The target is a yeast cell wall synthesis Kre9/Knh1-like N-terminal domain-containing protein from Agaricales.

Target sequence: MLTLASPLTLASAVTLHPPFNTHVGGAADVTWVNSPADPPSWNLFLMNISTSFDLKANFGVIDPRAQTVKVTIPSYLRPSDDYVLYATNVSNWDQVLGSSGRFTILP

Starting nanobody, numbered sequentially along the chain: QVQLQESGGGLVQPGGSLRLSCAASGSISNFSPMGWYRQAPGKQRELVAAILRAGIQTYADSVKGRFTISRDNAKNTVYLQMNSLKPEDTAVYYCTAGNLQRKLEYWGQGTQVTVSS

Predicted structure:
Amino acid sequence: MLTLASPLTLASAVTLHPPFNTHVGGAADVTWVNSPADPPSWNLFLMNISTSFDLKANFGVIDPRAQTVKVTIPSYLRPSDDYVLYATNVSNWDQVLGSSGRFTILP
Amino acid sequence: QVQLQESGGGLVQPGGSLRLSCAASGSISNFSPMGWYRQAPGKQRELVAAILRAGIQTYADSVKGRFTISRDNAKNTVYLQMNSLKPEDTAVYYCTAGNLQRKLEYWGQGTQVTVSS
């Protein structure tokens, strides 16, 4: 009997929640859950993934201990159902620590 | 240079299955988002599924529950298992891989998937 191999898929260390009732140009409250082993900070990005992996906003370095941050949704964005948030390593953006589900930004 | 090579497309009957593969090769191998987009004639390209290097998956609503995305980071390869195929899934399927740090995105040439009786 073989011992268990390592999982093929690693669980995210940061669970970003899609913000509710989000509007172009409006404020949005972003919340998350993380574990004590997570980094002391990470970058928060807004992506539109409707037609490509398109970085739309960089909300900067986040202190995860707050469990929440208020951000302003840029007024020039298109309404779309295909937005996601990424939490990334501060020095290596391609080390994505967590992502939200897809969410809608309304007019 | 980075090249993406898709394979696994073809003609299949409704209710059938296909498995697409896409291998990335070249001088840049640190891709976080990889995924599949599709485009039917006369329509805008749309998301099918995306997967991050850590394995976090995102699906379009139209394919959720029928399609499964996976990746092999050691091979820089992404896979799309397509089950319960419908005529509405007929499109050219494009593989893409992104590098967020460098703001670069690479695309394959596309593979045709046709679902027809």
């Amino acid at each position: 009997m073989l011992t268990l191999a390592s999982p093929l898929t690693l669980a995210s260390a940061v669970t970003l929640h899609p913000p509710f009732n989000t509007h172009v140009g409006g404020a949005a409250d972003v919340t998350w859950v993380n574990s004590p082993a997570d980094p002391p900070s990470w970058n928060l990005f807004l992506m539109n993934i409707s037609t490509s992996f398109d970085l739309k906003a960089n909300f900067g370095v986040i202190d995860p201990r707050a469990q929440t941050v208020k951000v302003t949704i840029p007024s020039y964005l298109r309404p779309s159902d295909d937005y996601v948030l990424y939490a990334t390593n501060v020095s290596n953006w391609d080390q994505v620590l967590g992502s939200s589900g897809r969410f809608t930004i309304l007019p | 240079q980075v090249q993406l090579q898709e394979s696994g497309g073809g003609l299949v009957q409704p209710g059938g299955s296909l498995r697409l593969s896409c291998a990335a090769s070249g001088s840049i191998s640190n891709f976080s988002p990889m995924g599949w987009y599709r485009q039917a004639p006369g329509k805008q390209r749309e998301l099918v599924a995306a997967i991050l290097r850590a394995g976090i998956q995102t699906y379009a609503d139209s394919v959720k529950g029928r399609f499964t995305i996976s990746r092999d980071n050691a091979k820089n390869t992404v896979y799309l298992q397509m089950n319960s195929l419908k005529p509405e899934d007929t499109a050219v399927y494009y593989c893409t891989a992104g590098n967020l740090q460098r703001k670069l995105e690479y695309w394959g040439q596309g593979t045709q998937v046709t679902v027809s009786s």

All structures and effects on binding come from prediction, not measurement.

The first variant is N30S+R53S. The binder's Asn30, in CDR1, only grazes target Asn92 and Asp94, and its Arg53, in CDR2, has no stable contact. Placed in the starting design, the pair favorably shifts predicted binding, and the variant becomes the incumbent, the best design so far. Ser30 makes no lasting contact, but Ser53 lies against target Gln95 and hydrogen-bonds to the backbone of Val96. A short hydroxyl side chain plausibly suits this close approach, though neither substitution is tested alone.

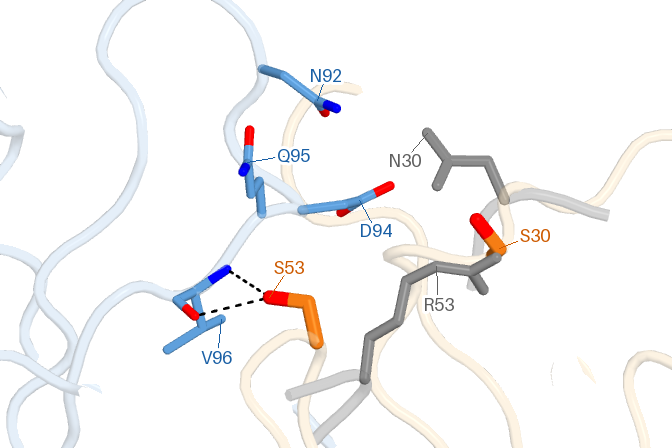
N30S+R53S near target Asn92, Asp94, Gln95 and Val96, with old side chains gray, new ones orange and target residues blue. Only one of the repeated predictions is pictured each time, with dashes for its possible hydrogen bonds; the text counts only contacts that most of the models share.

F31L+L100K alters two hydrophobic binder residues. Phe31 rests on target Asp94 and Gln95. Leu100, in CDR3, sits against target Met47, Tyr86 and Trp93 while its backbone hydrogen-bonds to Asp94. The variant is predicted to bind far less tightly than the incumbent. No reliable pose emerges; burying a charge among nonpolar groups is a likely cost, and losing the phenyl ring may add to it.

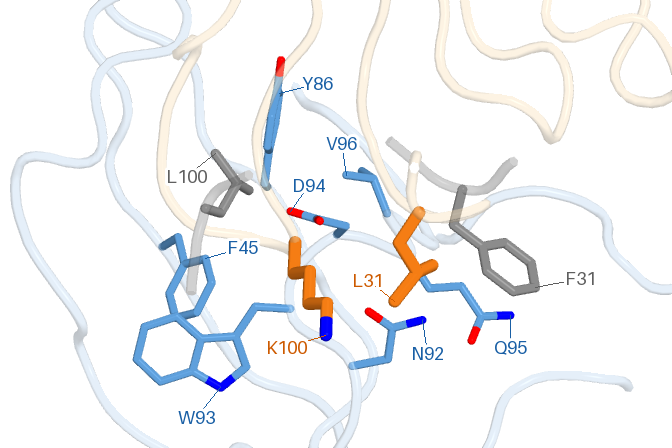
F31L+L100K laid onto the earlier pose, near target Tyr86, Trp93, Asp94 and Gln95.

P33N replaces a CDR1 proline that touches target Phe53 and Asp94. It makes the nanobody an equivalent binder in the prediction and is not kept. Asn33 stays on Phe53 and hydrogen-bonds to target Tyr86, while binder Ser32 bonds to Asp94. These polar contacts may only repay the cost of removing water from them.

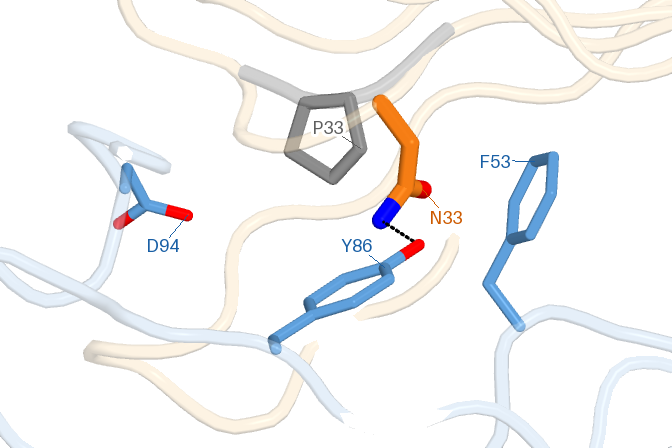
P33N beside target Phe53, Tyr86 and Asp94.

Q101S+E105D shortens two CDR3 residues: Gln101, which lies on target Trp93, and Glu105, which hydrogen-bonds to target Ser52. Predicted binding stays put, as does the incumbent. Both contacts survive, and Asp105 also touches target Phe53 and bonds to its backbone, so the shorter pair appears to do the same work.

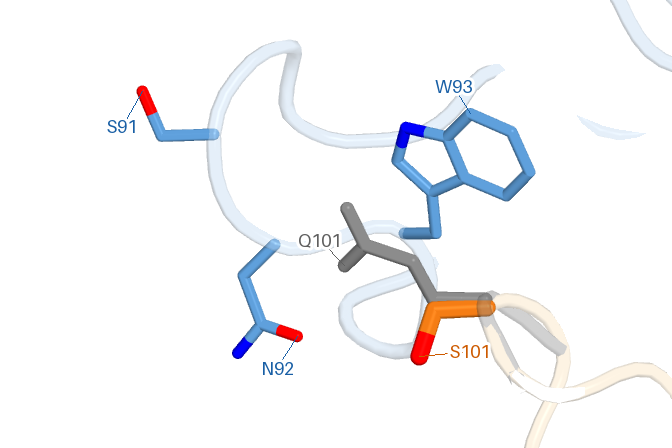
Q101S near target Ser91, Asn92 and Trp93.

T96W+L100M changes binder Thr96, which touches target Phe53, along with Leu100 at the Met47, Tyr86 and Trp93 patch. Computed affinity falls sharply. Both new residues keep their predecessors' partners, but binder Pro33 loses Phe53. The bulky indole may crowd that ring, or flexible methionine may fit less well than leucine.

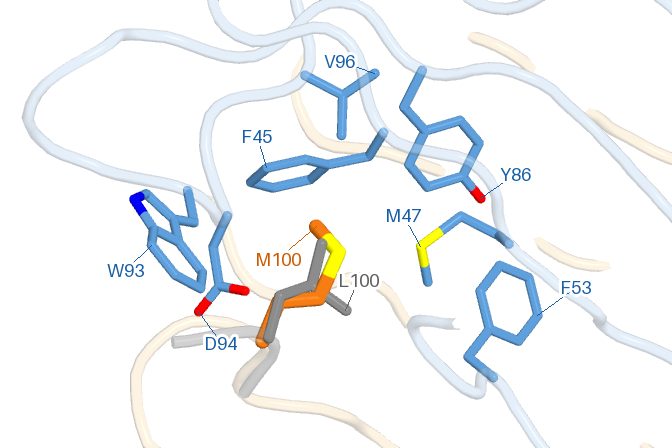
L100M among target Met47, Tyr86, Trp93 and Asp94.

S32P+L100S replaces binder Ser32, only lightly in contact with target Asp94, and again the leucine in the hydrophobic patch. The pair greatly reduces predicted binding. The model finds no convincing pose. Serine would leave the patch largely uncovered, and proline could distort CDR1.

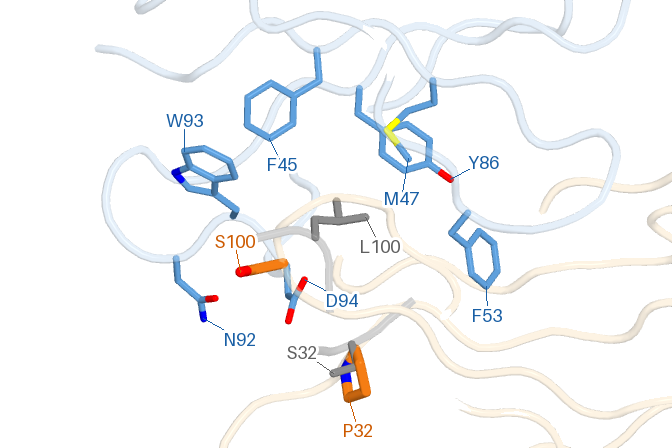
S32P+L100S laid onto the earlier pose, near target Met47, Tyr86, Trp93 and Asp94.

L100R changes only the binder's leucine against target Met47, Tyr86 and Trp93. It shifts predicted binding very unfavorably. Arg100 finds no steady partner and the pose moves: binder Phe31 reaches target Ala11, Ser12 and Ala13, while binder Leu52 leaves Tyr86 and the salt bridge from binder Asp61 to target Arg102 breaks. The patch seems unable to accommodate a long, charged side chain.

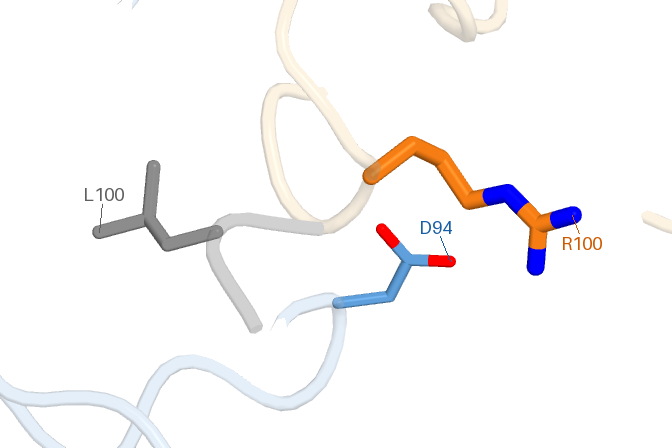
L100R near target Asp94, with the old binder laid onto the new pose.

N99R replaces a CDR3 asparagine that just brushes target Asp94. The modelled complex is much less tight than the incumbent's. Arg99 lies against Asp94 without forming a salt bridge, binder Tyr37 loses its bond to the backbone of target Ser52, and binder Thr96 leaves target Phe53. The larger residue probably disturbs the seating of the interface.

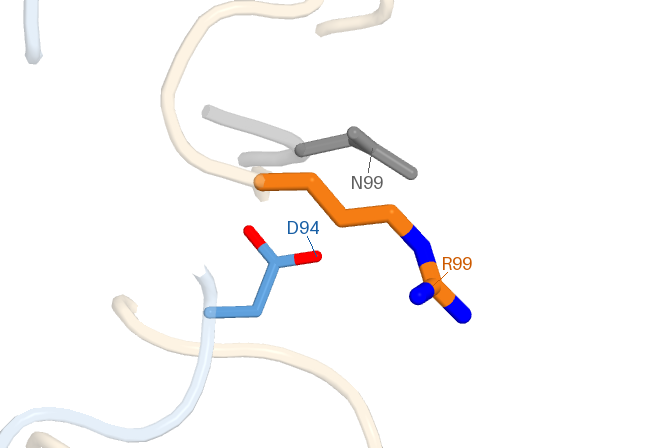
N99R beside target Asp94.

L100Y puts an aromatic ring in place of the binder's leucine on target Met47, Tyr86 and Trp93. The result is predicted to be a far poorer binder. Yet Tyr100 keeps those partners and adds target Phe45, Phe53 and Leu55. The contacts do not explain the loss; a rigid ring or a buried hydroxyl may fit badly despite touching more.

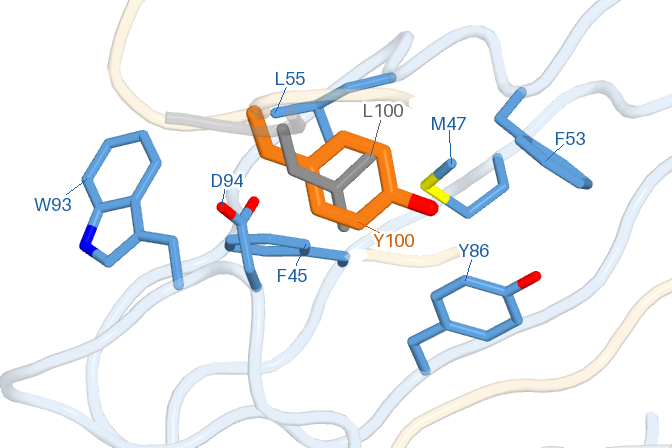
L100Y among target Phe45, Met47, Phe53, Leu55, Tyr86 and Trp93.

S53H+I56T alters CDR2, where Ser53 touches target Gln95 and bonds to the Val96 backbone, and Ile56 rests on target Gly98. Expected binding stays about level, and the incumbent remains. His53 gives up the hydrogen bond but lies on Val96 and Gly98, while Thr56 only skims target Ser99. New packing may offset what is lost.

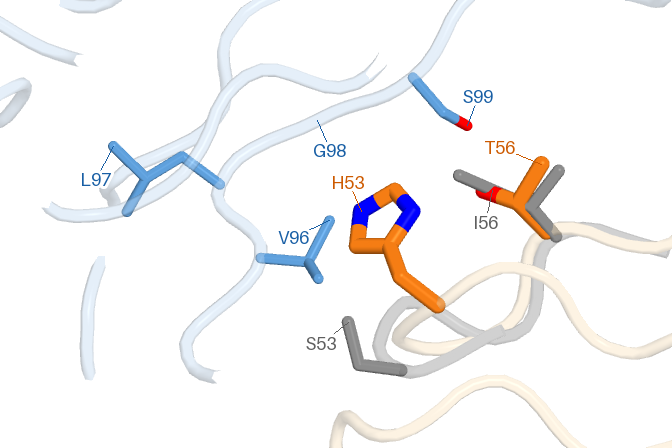
S53H+I56T near target Val96, Leu97, Gly98 and Ser99, with the old binder laid onto the new pose.

N99R+Q101S combines changes to binder Asn99, at the edge of target Asp94, and Gln101, on target Trp93. Predicted affinity drops steeply. Arg99 again lies against Asp94, and Ser101 now hydrogen-bonds to that aspartate. Since N99R alone is similarly damaging, the arginine is the likely cause.

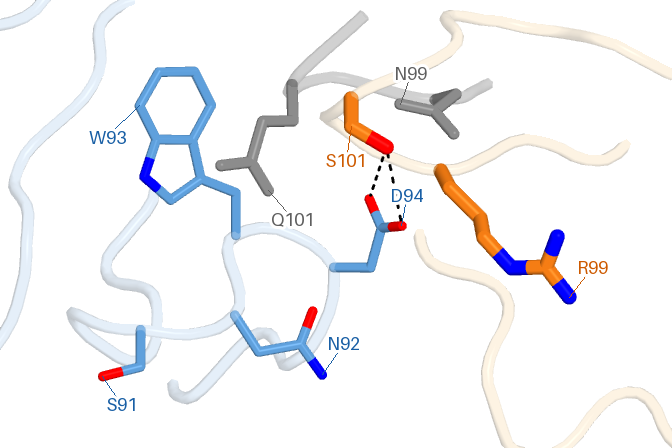
N99R+Q101S near target Asn92, Trp93 and Asp94.

Y59V+L100V replaces binder Tyr59, whose backbone bonds to target Arg102, and trims Leu100 in its hydrophobic patch. The pair strongly reduces modelled binding. Val59 has no stable contact, and Val100 touches target Phe45, Met47, Leu55 and Trp93 but misses Tyr86. Either loss could be responsible.

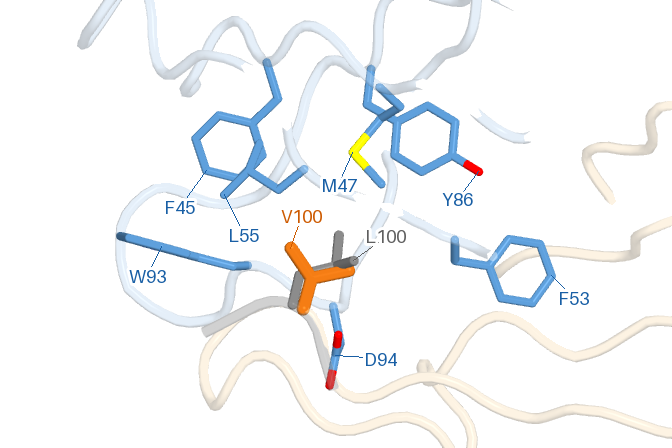
L100V among target Phe45, Met47, Leu55, Tyr86 and Trp93.

P33S+L52I changes binder Pro33, on target Phe53 and Asp94, and binder Leu52, on target Tyr86 and Val96. Predicted binding shifts favorably, and this variant becomes the incumbent. Ser33 keeps Phe53 and hydrogen-bonds to Tyr86, binder Ser32 bonds to Asp94, and Ile52 retains the leucine's partners. P33N makes the same bonds without benefit, so the gain may lie in serine's smaller size, isoleucine's shape, or both.

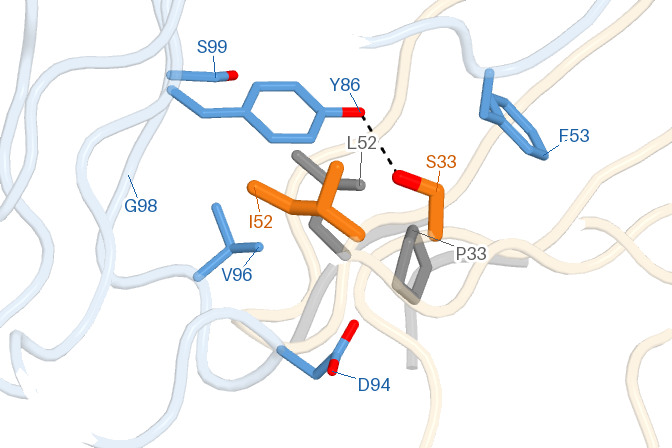
P33S+L52I near target Phe53, Tyr86, Asp94 and Val96.

I52L+T96N restores leucine where binder Ile52 meets target Tyr86 and Val96, and replaces binder Thr96 on target Phe53. The variant is predicted to bind less tightly than the incumbent. Both positions keep their partners, but binder Ser33 loses its bond to Tyr86, binder Leu47 its backbone bond to target Ser50, and binder Thr58 its contact with target Arg102. Small changes in branching or polarity may alter the fit some distance away.

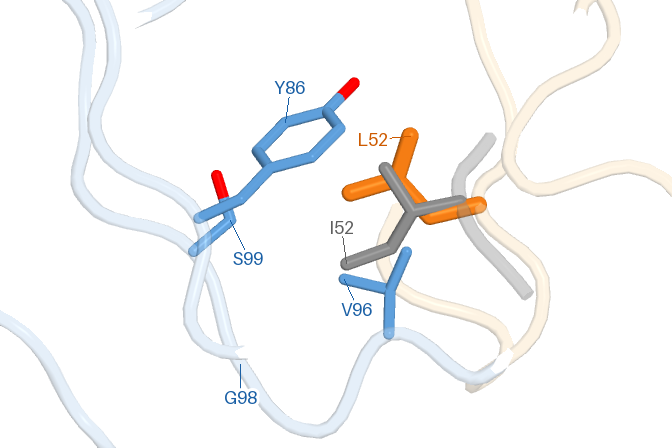
I52L near target Tyr86, Val96, Gly98 and Ser99.

G98L adds a side chain to a CDR3 glycine that scarcely reaches target Phe53 and Asp94. It makes the nanobody a better predicted binder and is carried forward. Leu98 now packs against Phe53, as does binder Glu105. Covering the aromatic ring apparently outweighs the loss of the binder's Ser32 side-chain bond and Asn99 contact with Asp94, and of its Leu100 contact with target Met47.

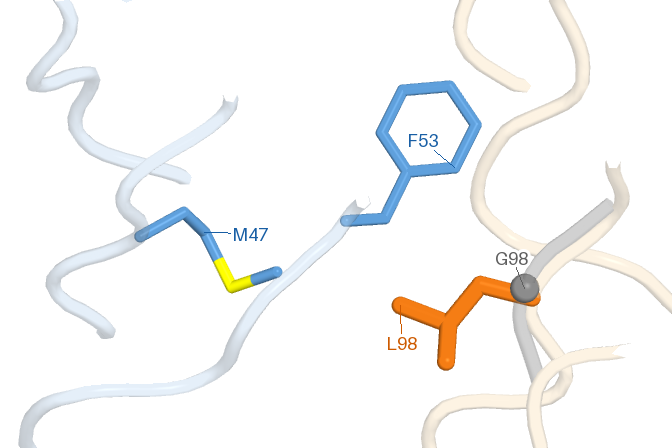
G98L beside target Met47 and Phe53.

T58S removes a methyl group from binder Thr58, which leans on target Arg102. Computed binding stays essentially where it was, and the threonine is kept. Ser58 only grazes target Ile49 and Arg102, and binder Gln44 leaves target Thr51, suggesting that these contacts contribute little.

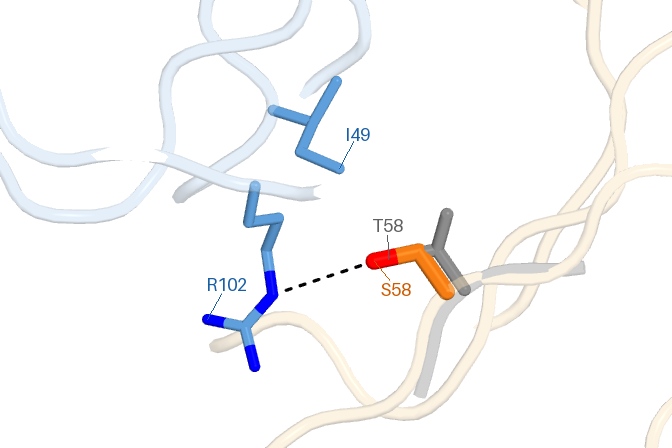
T58S near target Ile49 and Arg102.

I52S+S53K replaces binder Ile52, on target Tyr86 and Val96, and binder Ser53, which bonds to the backbones of target Asp94 and Val96. Predicted affinity falls markedly. Ser52 keeps only Val96, Lys53 hardly reaches target Asn92 and Asp94, and binder Ser32 loses its backbone bond to Asp94. The combined loss of nonpolar packing and hydrogen bonds is the probable cause.

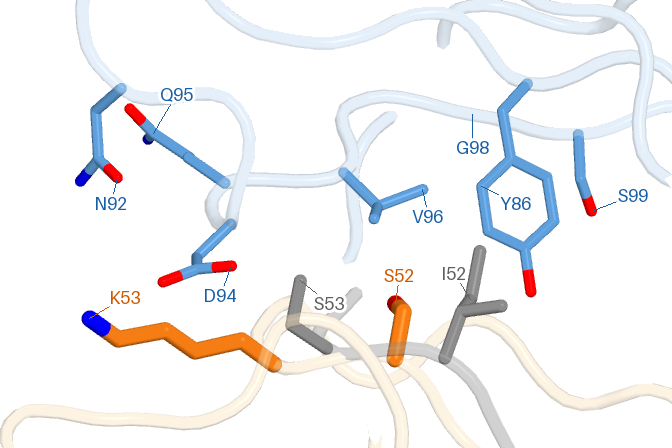
I52S+S53K near target Tyr86, Asn92, Asp94 and Val96.

The best design carries N30S+P33S+L52I+R53S+G98L. It has a confidently modelled interface and is predicted to bind far better than the starting nanobody.

Final sequence: QVQLQESGGGLVQPGGSLRLSCAASGSISSFSSMGWYRQAPGKQRELVAAIISAGIQTYADSVKGRFTISRDNAKNTVYLQMNSLKPEDTAVYYCTALNLQRKLEYWGQGTQVTVSS

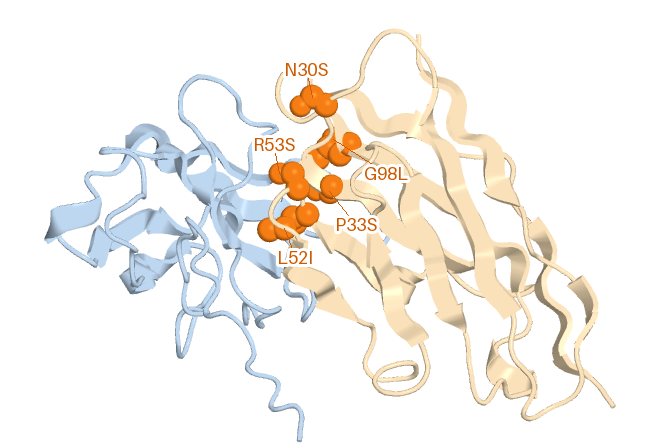
The final complex, with the target pale blue, the binder pale orange and side chains that differ from the start as orange spheres.

For this target, the predictions favor well-fitted aliphatic side chains against its aromatic residues. Binder position 100 prefers leucine, which in the final model meets target Phe45, Leu55 and Trp93. Every variant replacing it fares far worse, though only arginine and tyrosine are tested alone. Leucine at binder position 98 covers target Phe53, with threonine beside it at 96, and isoleucine at binder position 52 meets target Tyr86 and Val96.

Around this core, the favored designs use small polar residues: binder Ser33 bonds to target Tyr86, and binder Ser53 to the backbones of target Asp94 and Val96. The framework contacts of binder Tyr37, Arg45 and Leu47 with the target loop from Ile49 to Phe53, and the salt bridge from binder Asp61 to target Arg102, persist in the final model but are never substituted. Binder positions 58, 101 and 105 appear to tolerate shorter polar residues. The predictions argue against charge or an aromatic ring at binder position 100, against arginine at 99 despite the nearby target Asp94, and against treating extra contacts as evidence of a better fit.